Student: The target is ribosome-binding factor A from Spirochaetota: MSEHSQKRIESRVREAVGMLIVSGEIKNPLLNTLVSVTRVVVSKDNAYATVYLSAPIDDHDLECSITALTKAAGFIQKRVGDFLGTRNTPRLTFKADVAVRDGDEINALLDSLRQEREKAGNGE

The starting nanobody is: EVKLVESGGGLVQPGGSLRLSCAASGRTSGIYNTGWYRQTPGKQRDLVAGINIIGHTGYGDSVKGRFTISRDNTKNTVYLQMNSLKPEDTAVYYCAAWVWNPSRYDVFRYWGQGTQVTVSS

Computed backbone of the complex, before any changes:
Amino acid sequence: MSEHSQKRIESRVREAVGMLIVSGEIKNPLLNTLVSVTRVVVSKDNAYATVYLSAPIDDHDLECSITALTKAAGFIQKRVGDFLGTRNTPRLTFKADVAVRDGDEINALLDSLRQEREKAGNGE
Amino acid sequence: EVKLVESGGGLVQPGGSLRLSCAASGRTSGIYNTGWYRQTPGKQRDLVAGINIIGHTGYGDSVKGRFTISRDNTKNTVYLQMNSLKPEDTAVYYCAAWVWNPSRYDVFRYWGQGTQVTVSS
């Protein structure tokens, strides 16, 4: 499986799970619909996927939401399979994303690299 | 990428009210969640309130019943109405947004610059 194909599957799983969280189809009152899927990591054989979550909620509420999603994992797996159009959908594990990357840090790095290139060009 | 600009902070007496604004620009169609956090010197940023794309809201325990988060999609702006302000609400208030980046296949979190709220007589 190529890296591009694996990233495409991960993106589609993220989209499917995200839509299920906000749609209200997961009927568990412990699920806070403020949670967002930040990234998905699929195993090389596509048998398993880890779904990482973050939200503007406290840690306790996030863990409750992860518990709710975990209890619904079979239902979610089936709906993801319907979305992907496949019968071999990965089994899902849900975890808190403790390493959500700041977009401002990425933009600052890219700006710094661009400035270094411009300085080198000006020094010619 | 997304830029967030907070406004509406200031000095207010205890019991007073303020409304903070968080204006978003750039790729705003990718924003899933927006939140307000606050920070006092020497402490981590604490959750104040959050709102998702379909309008569901959540609040930190210390502000429930006093603060209201809302959104105006036509202005790409999220508001924090703060009522019954107390001296312990004094902090820098930050807006944060969770934004999908299709080039990186990830959600990133963006912060605004912060706006100072001071509650004192």

Tutor: The structures, and the effect of each substitution on binding, are inferred by computation rather than measured.

Student: The first trial is H to D at position 56, in the binder's CDR2. The histidine rests against target T33 and hydrogen bonds to it. Would this help or hurt the interaction?

Tutor: Hurt, by the prediction, so the starting sequence remains our working design. The variant has no reliable placement on the target. Perhaps a charged aspartate is costly to draw out of water here.

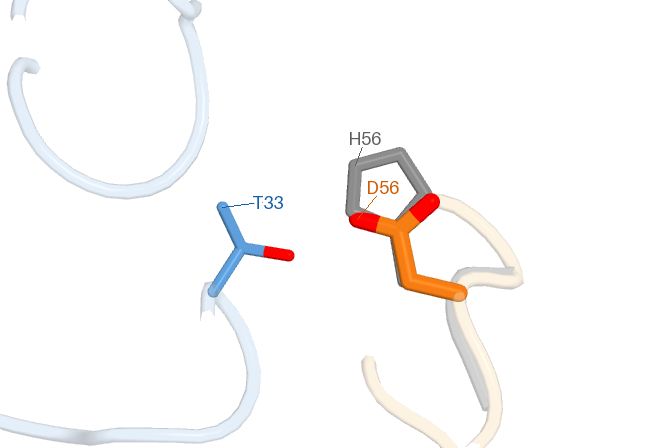
H to D at position 56, overlaid on the earlier pose near target T33, with the old side chain gray, the new one orange and the target blue. The close-ups each come from a single predicted structure, whose polar contacts are dashed; the discussion ignores those that don't recur across predictions.

Student: Take G to W at position 58, a CDR2 glycine that grazes target L34. Which binds more tightly, this variant or the working design?

Tutor: The working design is predicted to. No convincing complex emerges with tryptophan, whose large rings may not fit where glycine sits.

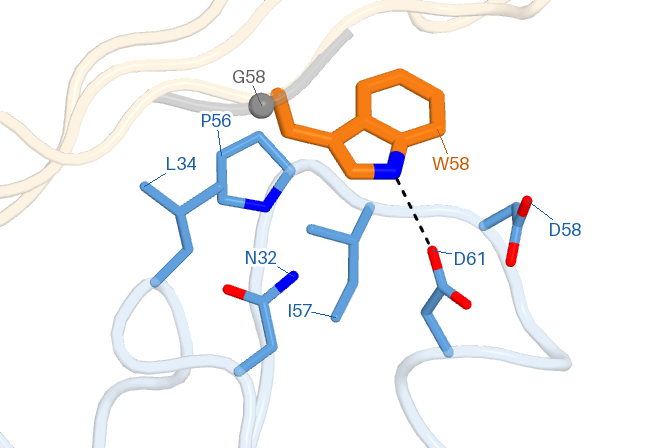
G to W at position 58, with target N32, L34, P56, I57, D58 and D61.

Student: Suppose someone swaps in H to N at position 56, replacing the histidine that bonds to target T33. Would that be an upgrade?

Tutor: No, more of a wash in the prediction, so histidine stays. Asparagine keeps the hydrogen bond without the close packing. Set beside aspartate, this suggests that a neutral hydrogen-bonding group matters more than the ring.

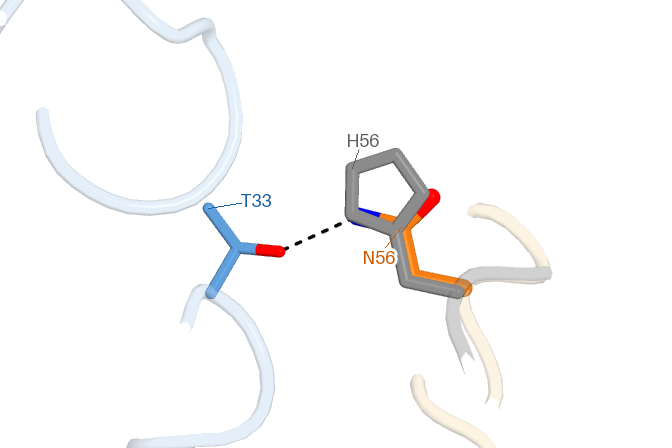
H to N at position 56, beside target T33.

Student: Next come N to I at position 33 and R to Y at position 109. In CDR1, N33 hydrogen bonds to the target's L34 backbone and S36, and touches its P56. In CDR3, R109 pairs backbones with target R101 and G103 and forms a salt bridge with D102. Is the target held more firmly?

Tutor: No, less firmly, as modelled, and neither substitution is kept. The binding geometry is uncertain. Isoleucine cannot make side-chain hydrogen bonds and tyrosine cannot make the salt bridge, so either could be responsible.

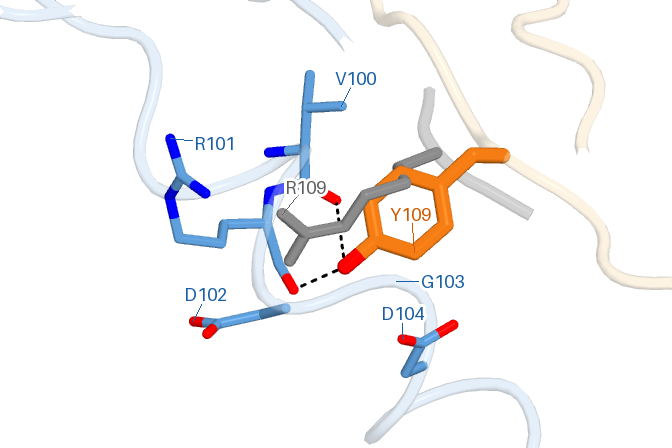
R to Y at position 109, with target residues V100 through D104.

Student: W98, in CDR3, hydrogen bonds to target S54 and lies against A55 and P56. Would W to Y at position 98 help or hurt?

Tutor: It is predicted to hurt, and tryptophan stays. There are no dependable new contacts to read, but the smaller ring probably cannot cover that patch and place a hydrogen bond in the same way.

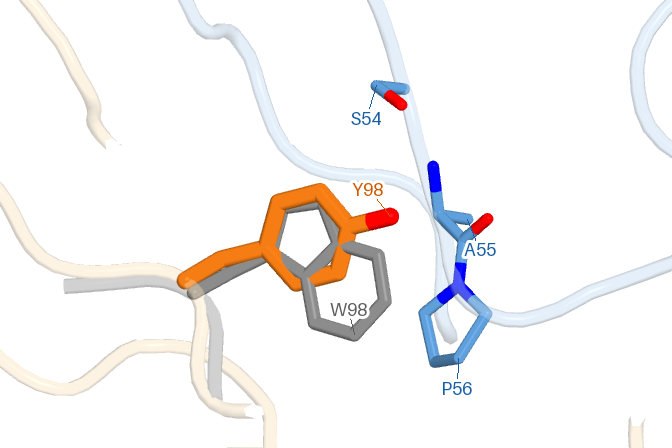
W to Y at position 98, with target S54, A55 and P56.

Student: N52, in CDR2, bonds to the backbone of target T33 and leans on L34. Compare N to T at position 52 with the working design: which binds more tightly?

Tutor: The working design, according to the prediction. The variant cannot be placed with confidence. Threonine is polar too, but it is shorter and branched, and may fall short of that backbone.

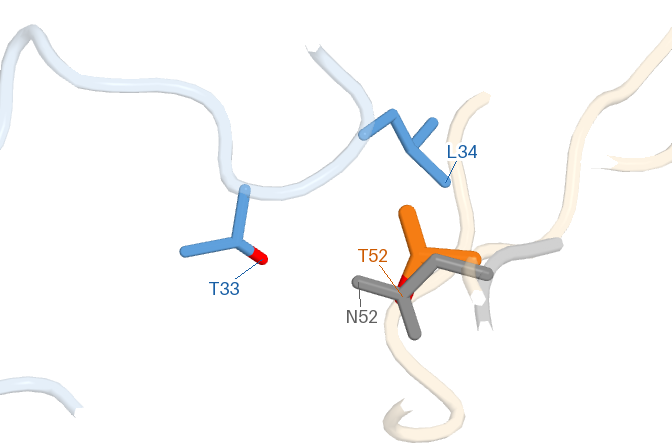
N to T at position 52, overlaid on the earlier pose near target T33 and L34.

Student: Suppose we combine N to M at position 33 with G to Q at position 58. The asparagine bonds to target L34 and S36, while the glycine only brushes L34. An upgrade?

Tutor: No, a predicted downgrade, so both are dropped. No clear binding arrangement appears. Lost hydrogen bonds at 33 or crowding at 58 could explain it, and this trial cannot separate them.

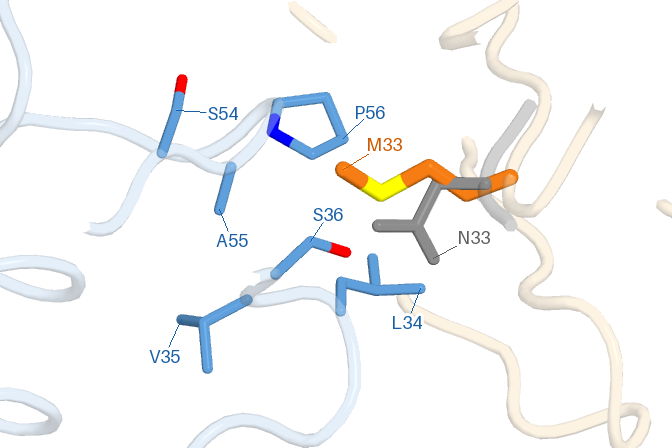
N to M at position 33, with target L34, V35, S36, S54, A55 and P56.

Student: Within CDR3, consider D to E at position 106 with F to Q at position 108. D106 skims target T38 and R39, and F108 sits against target R101, G103 and I106. I'm curious whether the target ends up bound more firmly.

Tutor: Yes, more firmly in the prediction, and both substitutions enter the working design. E106 still skims the same residues, while Q108 only brushes target V100. Binder R109 loses its backbone bonds and its bridge to target D102, pairing with target D104 instead. These contacts do not explain the gain, and neither substitution can be credited alone.

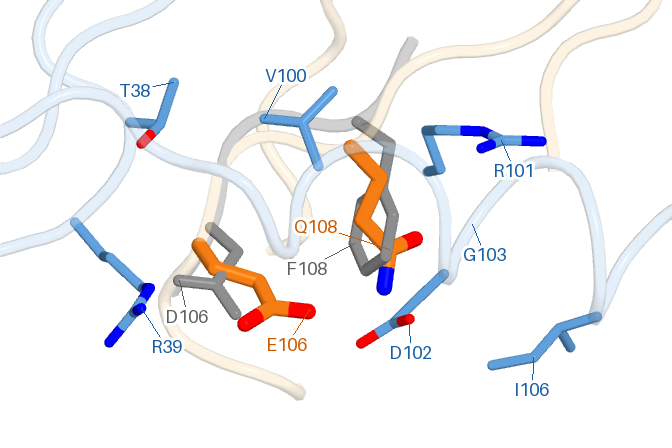
F to Q at position 108 and D to E at position 106, with target T38, R39, V100 through G103, and I106.

Student: Now take I to F at position 54 and R to W at position 109. I54, in CDR2, touches target V22. R109 has that bridge to D104 and lies against target V100 and the like-charged R101. Help or hurt?

Tutor: Hurt, and badly, by the prediction, so neither is adopted. The variant finds no trustworthy fit. Two bulky rings may crowd the interface, and tryptophan also removes the charge needed for the bridge.

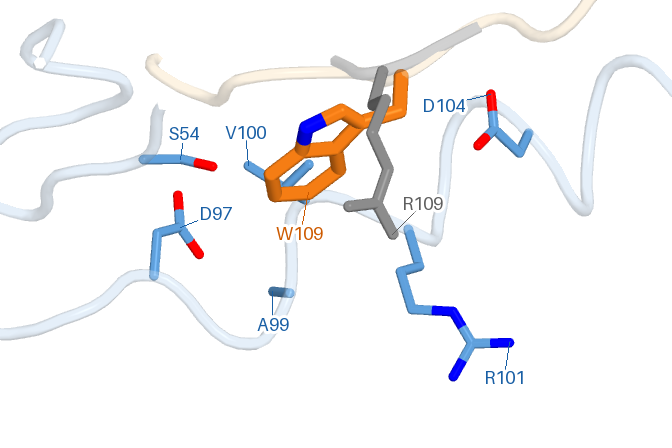
R to W at position 109, overlaid on the earlier pose near target V100, R101 and D104.

Student: How about G to I at position 35 with N to F at position 52? G35, in CDR1, just reaches target P56, and N52 holds the target's T33 backbone. Which binds more tightly, variant or working design?

Tutor: The working design, by a wide predicted margin. The variant sits differently, with I35 against target V22 and F52 against target G18, M19 and V22. Added bulk and a lost hydrogen bond probably disfavor the original arrangement, and the new greasy contacts seem a poor replacement.

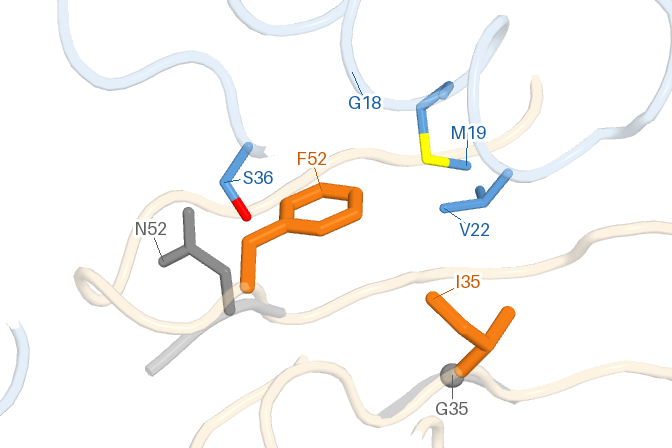
N to F at position 52 and G to I at position 35, with the old binder overlaid on the new pose near target G18, M19, V22 and S36.

Student: Suppose H to D at position 56 comes with Y to G at position 105. H56 bonds to target T33, and Y105, in CDR3, rests on target K7. Is that an upgrade?

Tutor: No, a large computed downgrade, and the working design stands. Where the variant sits is unclear. Aspartate is already suspect, while glycine removes a ring and may loosen the loop, though its share is unknown.

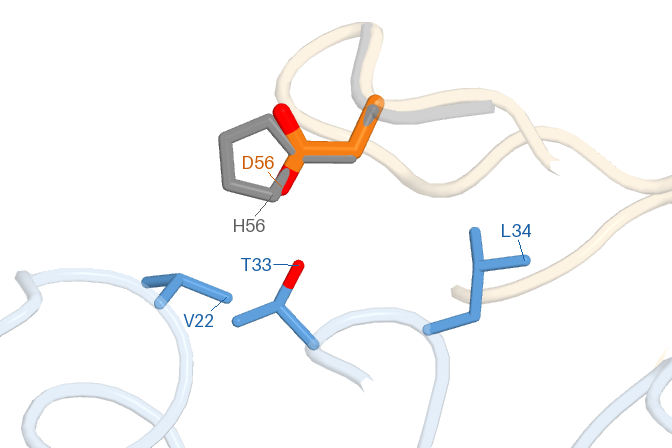
H to D at position 56, overlaid on the earlier pose near target V22, T33 and L34.

Student: Does H to D at position 56 alone, replacing that partner of target T33 in the current working design, leave the target bound more firmly?

Tutor: No, far less firmly, as predicted, so histidine is retained. Again there is no credible placement. Aspartate suffices for a large loss, so the paired trial says little about binder Y105.

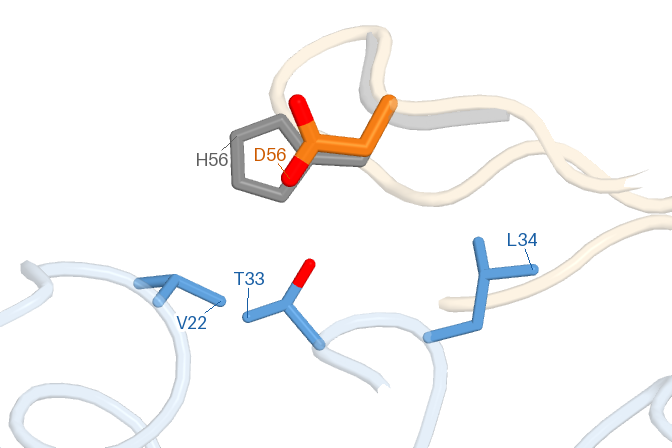
H to D at position 56 alone, superimposed on the earlier pose beside target V22, T33 and L34.

Student: In this working design, W98 still bonds to target S54 and covers A55 and P56. Would W to Y at position 98 help or hurt here?

Tutor: It is expected to hurt greatly, and is set aside. The complex is again poorly defined. Losses in both backgrounds suggest that this patch needs tryptophan's particular size and shape.

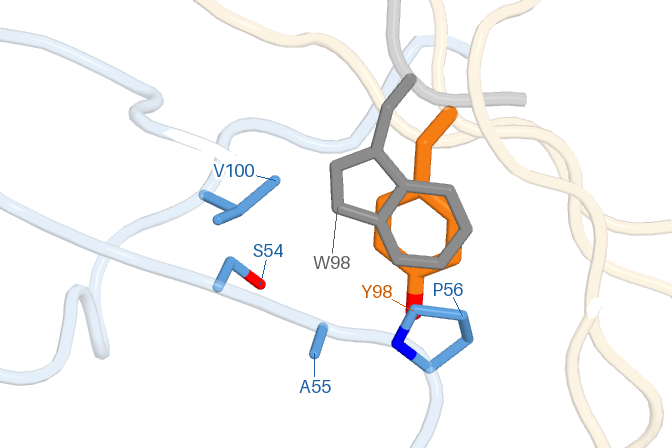
W to Y at position 98, with target S54, A55, P56 and V100.

Student: Compare the working design with N to R at position 33 plus Y to F at position 105. N33 bonds to target L34 and S36, and Y105 touches target K7. Which binds more tightly?

Tutor: The prediction strongly favors the working design, and leaves the variant's position unresolved. Arginine may be too long for asparagine's spot. Every replacement of N33 so far accompanies a loss, but always alongside another substitution, so the blame is unproven.

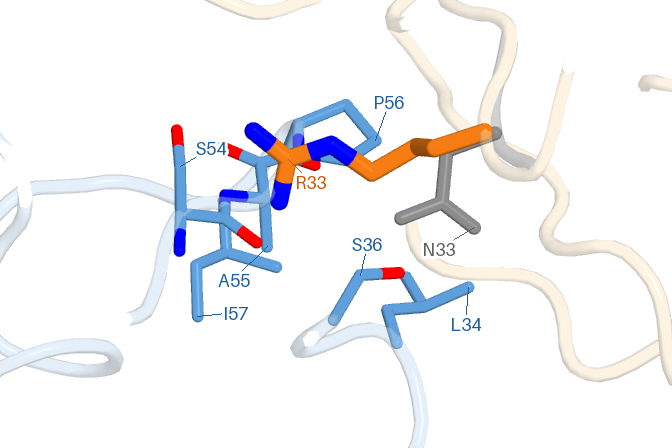
N to R at position 33, overlaid on the earlier pose near target L34, S36 and S54 through I57.

Student: W100, in CDR3, lies against target R14. Would W to G at position 100 be an upgrade?

Tutor: No, a modelled downgrade, so tryptophan remains. Glycine makes no consistent contact with the target. An aromatic face suits arginine's flat, positive end, and losing that pairing is a likely cause, perhaps along with extra loop flexibility.

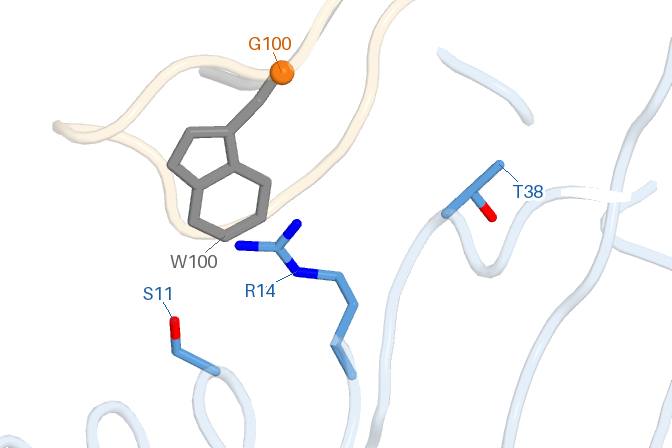
W to G at position 100, with target S11, R14 and T38.

Student: Y32, in CDR1, hydrogen bonds to that same target R14. I wonder whether Y to D at position 32 gives a firmer hold.

Tutor: Yes, a firmer predicted hold, and D32 joins the working design. It forms a salt bridge with R14 and a hydrogen bond to target S36, which binder N33 gives up. Binder R109 regains its backbone bond to target R101 and its bridge to D102, although binder R104 now approaches the like-charged R101. Pairing opposite charges at R14 is a plausible reason, but the other shifts may contribute.

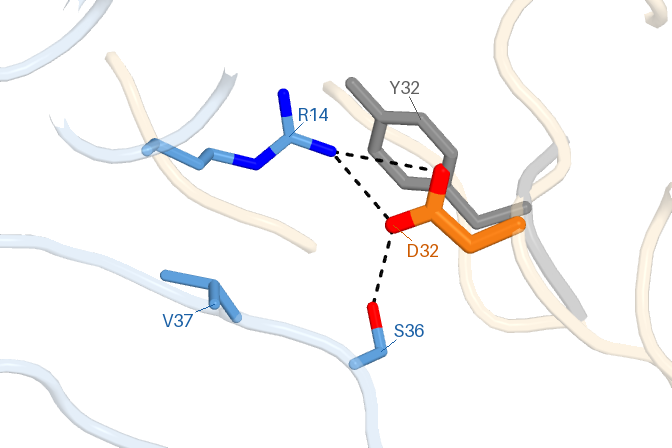
Y to D at position 32, with target R14, S36 and V37.

Student: Take T to S at position 57 with R to Y at position 109. T57, in CDR2, lightly touches target L34, and R109 bonds to target R101, D102 and G103. Help or hurt?

Tutor: Hurt, in the prediction, so neither carries forward. S57 keeps the light touch. Y109 hydrogen bonds to target S54 and rests on V100 in place of arginine's contacts, and binder D32 loses its bond to target S36. I suspect the lost salt bridge and backbone pairing, though serine is not ruled out.

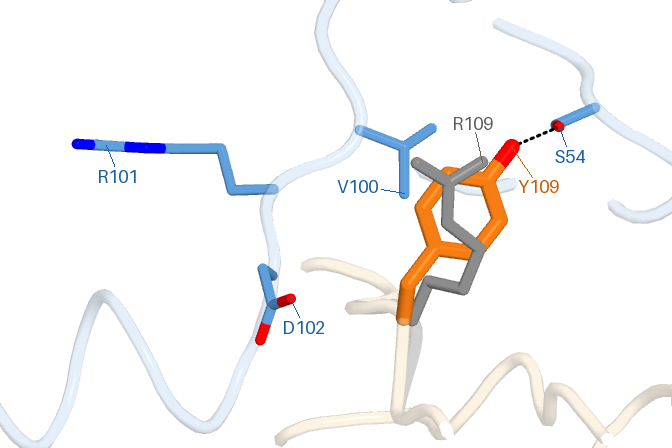
R to Y at position 109, with target S54, V100, R101 and D102.

Student: D32 bridges to target R14 and bonds to S36. Between D to I at position 32 and the working design, which binds more tightly?

Tutor: Neither; their predicted binding looks equivalent, and aspartate stays. I32 nestles against target S36, and binder N33 recovers its hydrogen bond there. The salt bridge therefore seems dispensable. Aspartate and isoleucine are both smaller than tyrosine and both contact S36, so fit may matter more than charge.

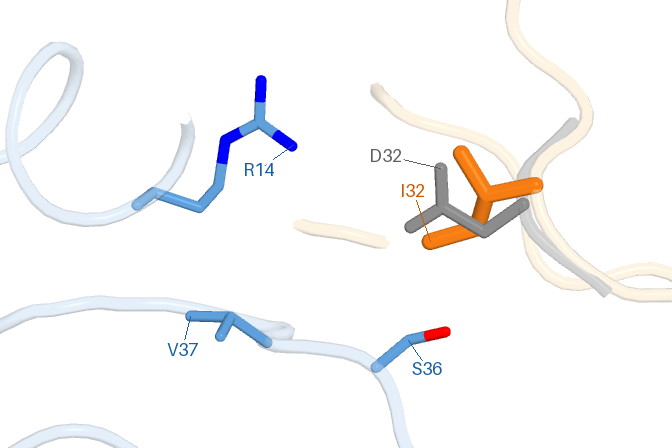
D to I at position 32, with target R14, S36 and V37.

Student: Which design comes out best overall?

Tutor: The one carrying Y to D at position 32, D to E at position 106 and F to Q at position 108. Its predicted binding is far better than the start's, with moderate confidence in the modelled interface. Its sequence is: EVKLVESGGGLVQPGGSLRLSCAASGRTSGIDNTGWYRQTPGKQRDLVAGINIIGHTGYGDSVKGRFTISRDNTKNTVYLQMNSLKPEDTAVYYCAAWVWNPSRYEVQRYWGQGTQVTVSS

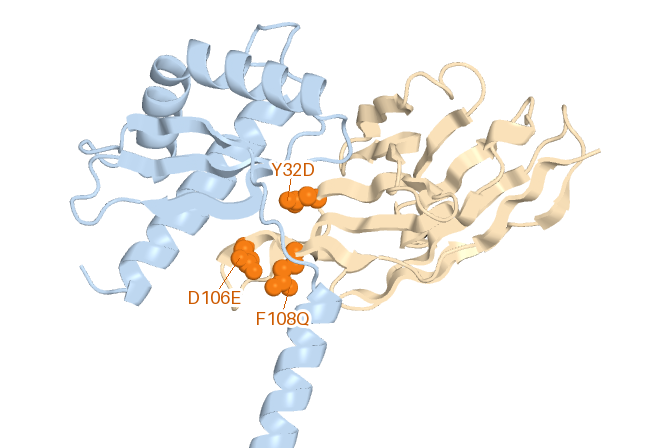
The whole final complex, with the target pale blue, the binder pale orange and the side chains that differ from the start as orange spheres.

Student: So what does this target want from a binder?

Tutor: The predictions favor compact polar groups along the target's T33 to S36 stretch: asparagine at binder position 52, histidine or asparagine at 56 and, less certainly, asparagine at 33. They favor tryptophan at 98, over target S54 to P56, and at 100, against target R14. At binder position 32, aspartate or isoleucine is preferred to tyrosine.

In CDR3, they favor E106 and Q108 as a pair, and probably arginine at 109 to meet target D102. Binder V107 pairs backbones with target T38, and framework Y37 and L47 cover target P56, though no trial probes these.

The substitutions to avoid, as predicted, are aspartate at 56, threonine at 52, tryptophan at 58, tyrosine at 98 and glycine at 100. Extra bulk at 35, 52 or 54 and aromatic rings at 109 also look unfavorable, though that evidence comes only from paired substitutions.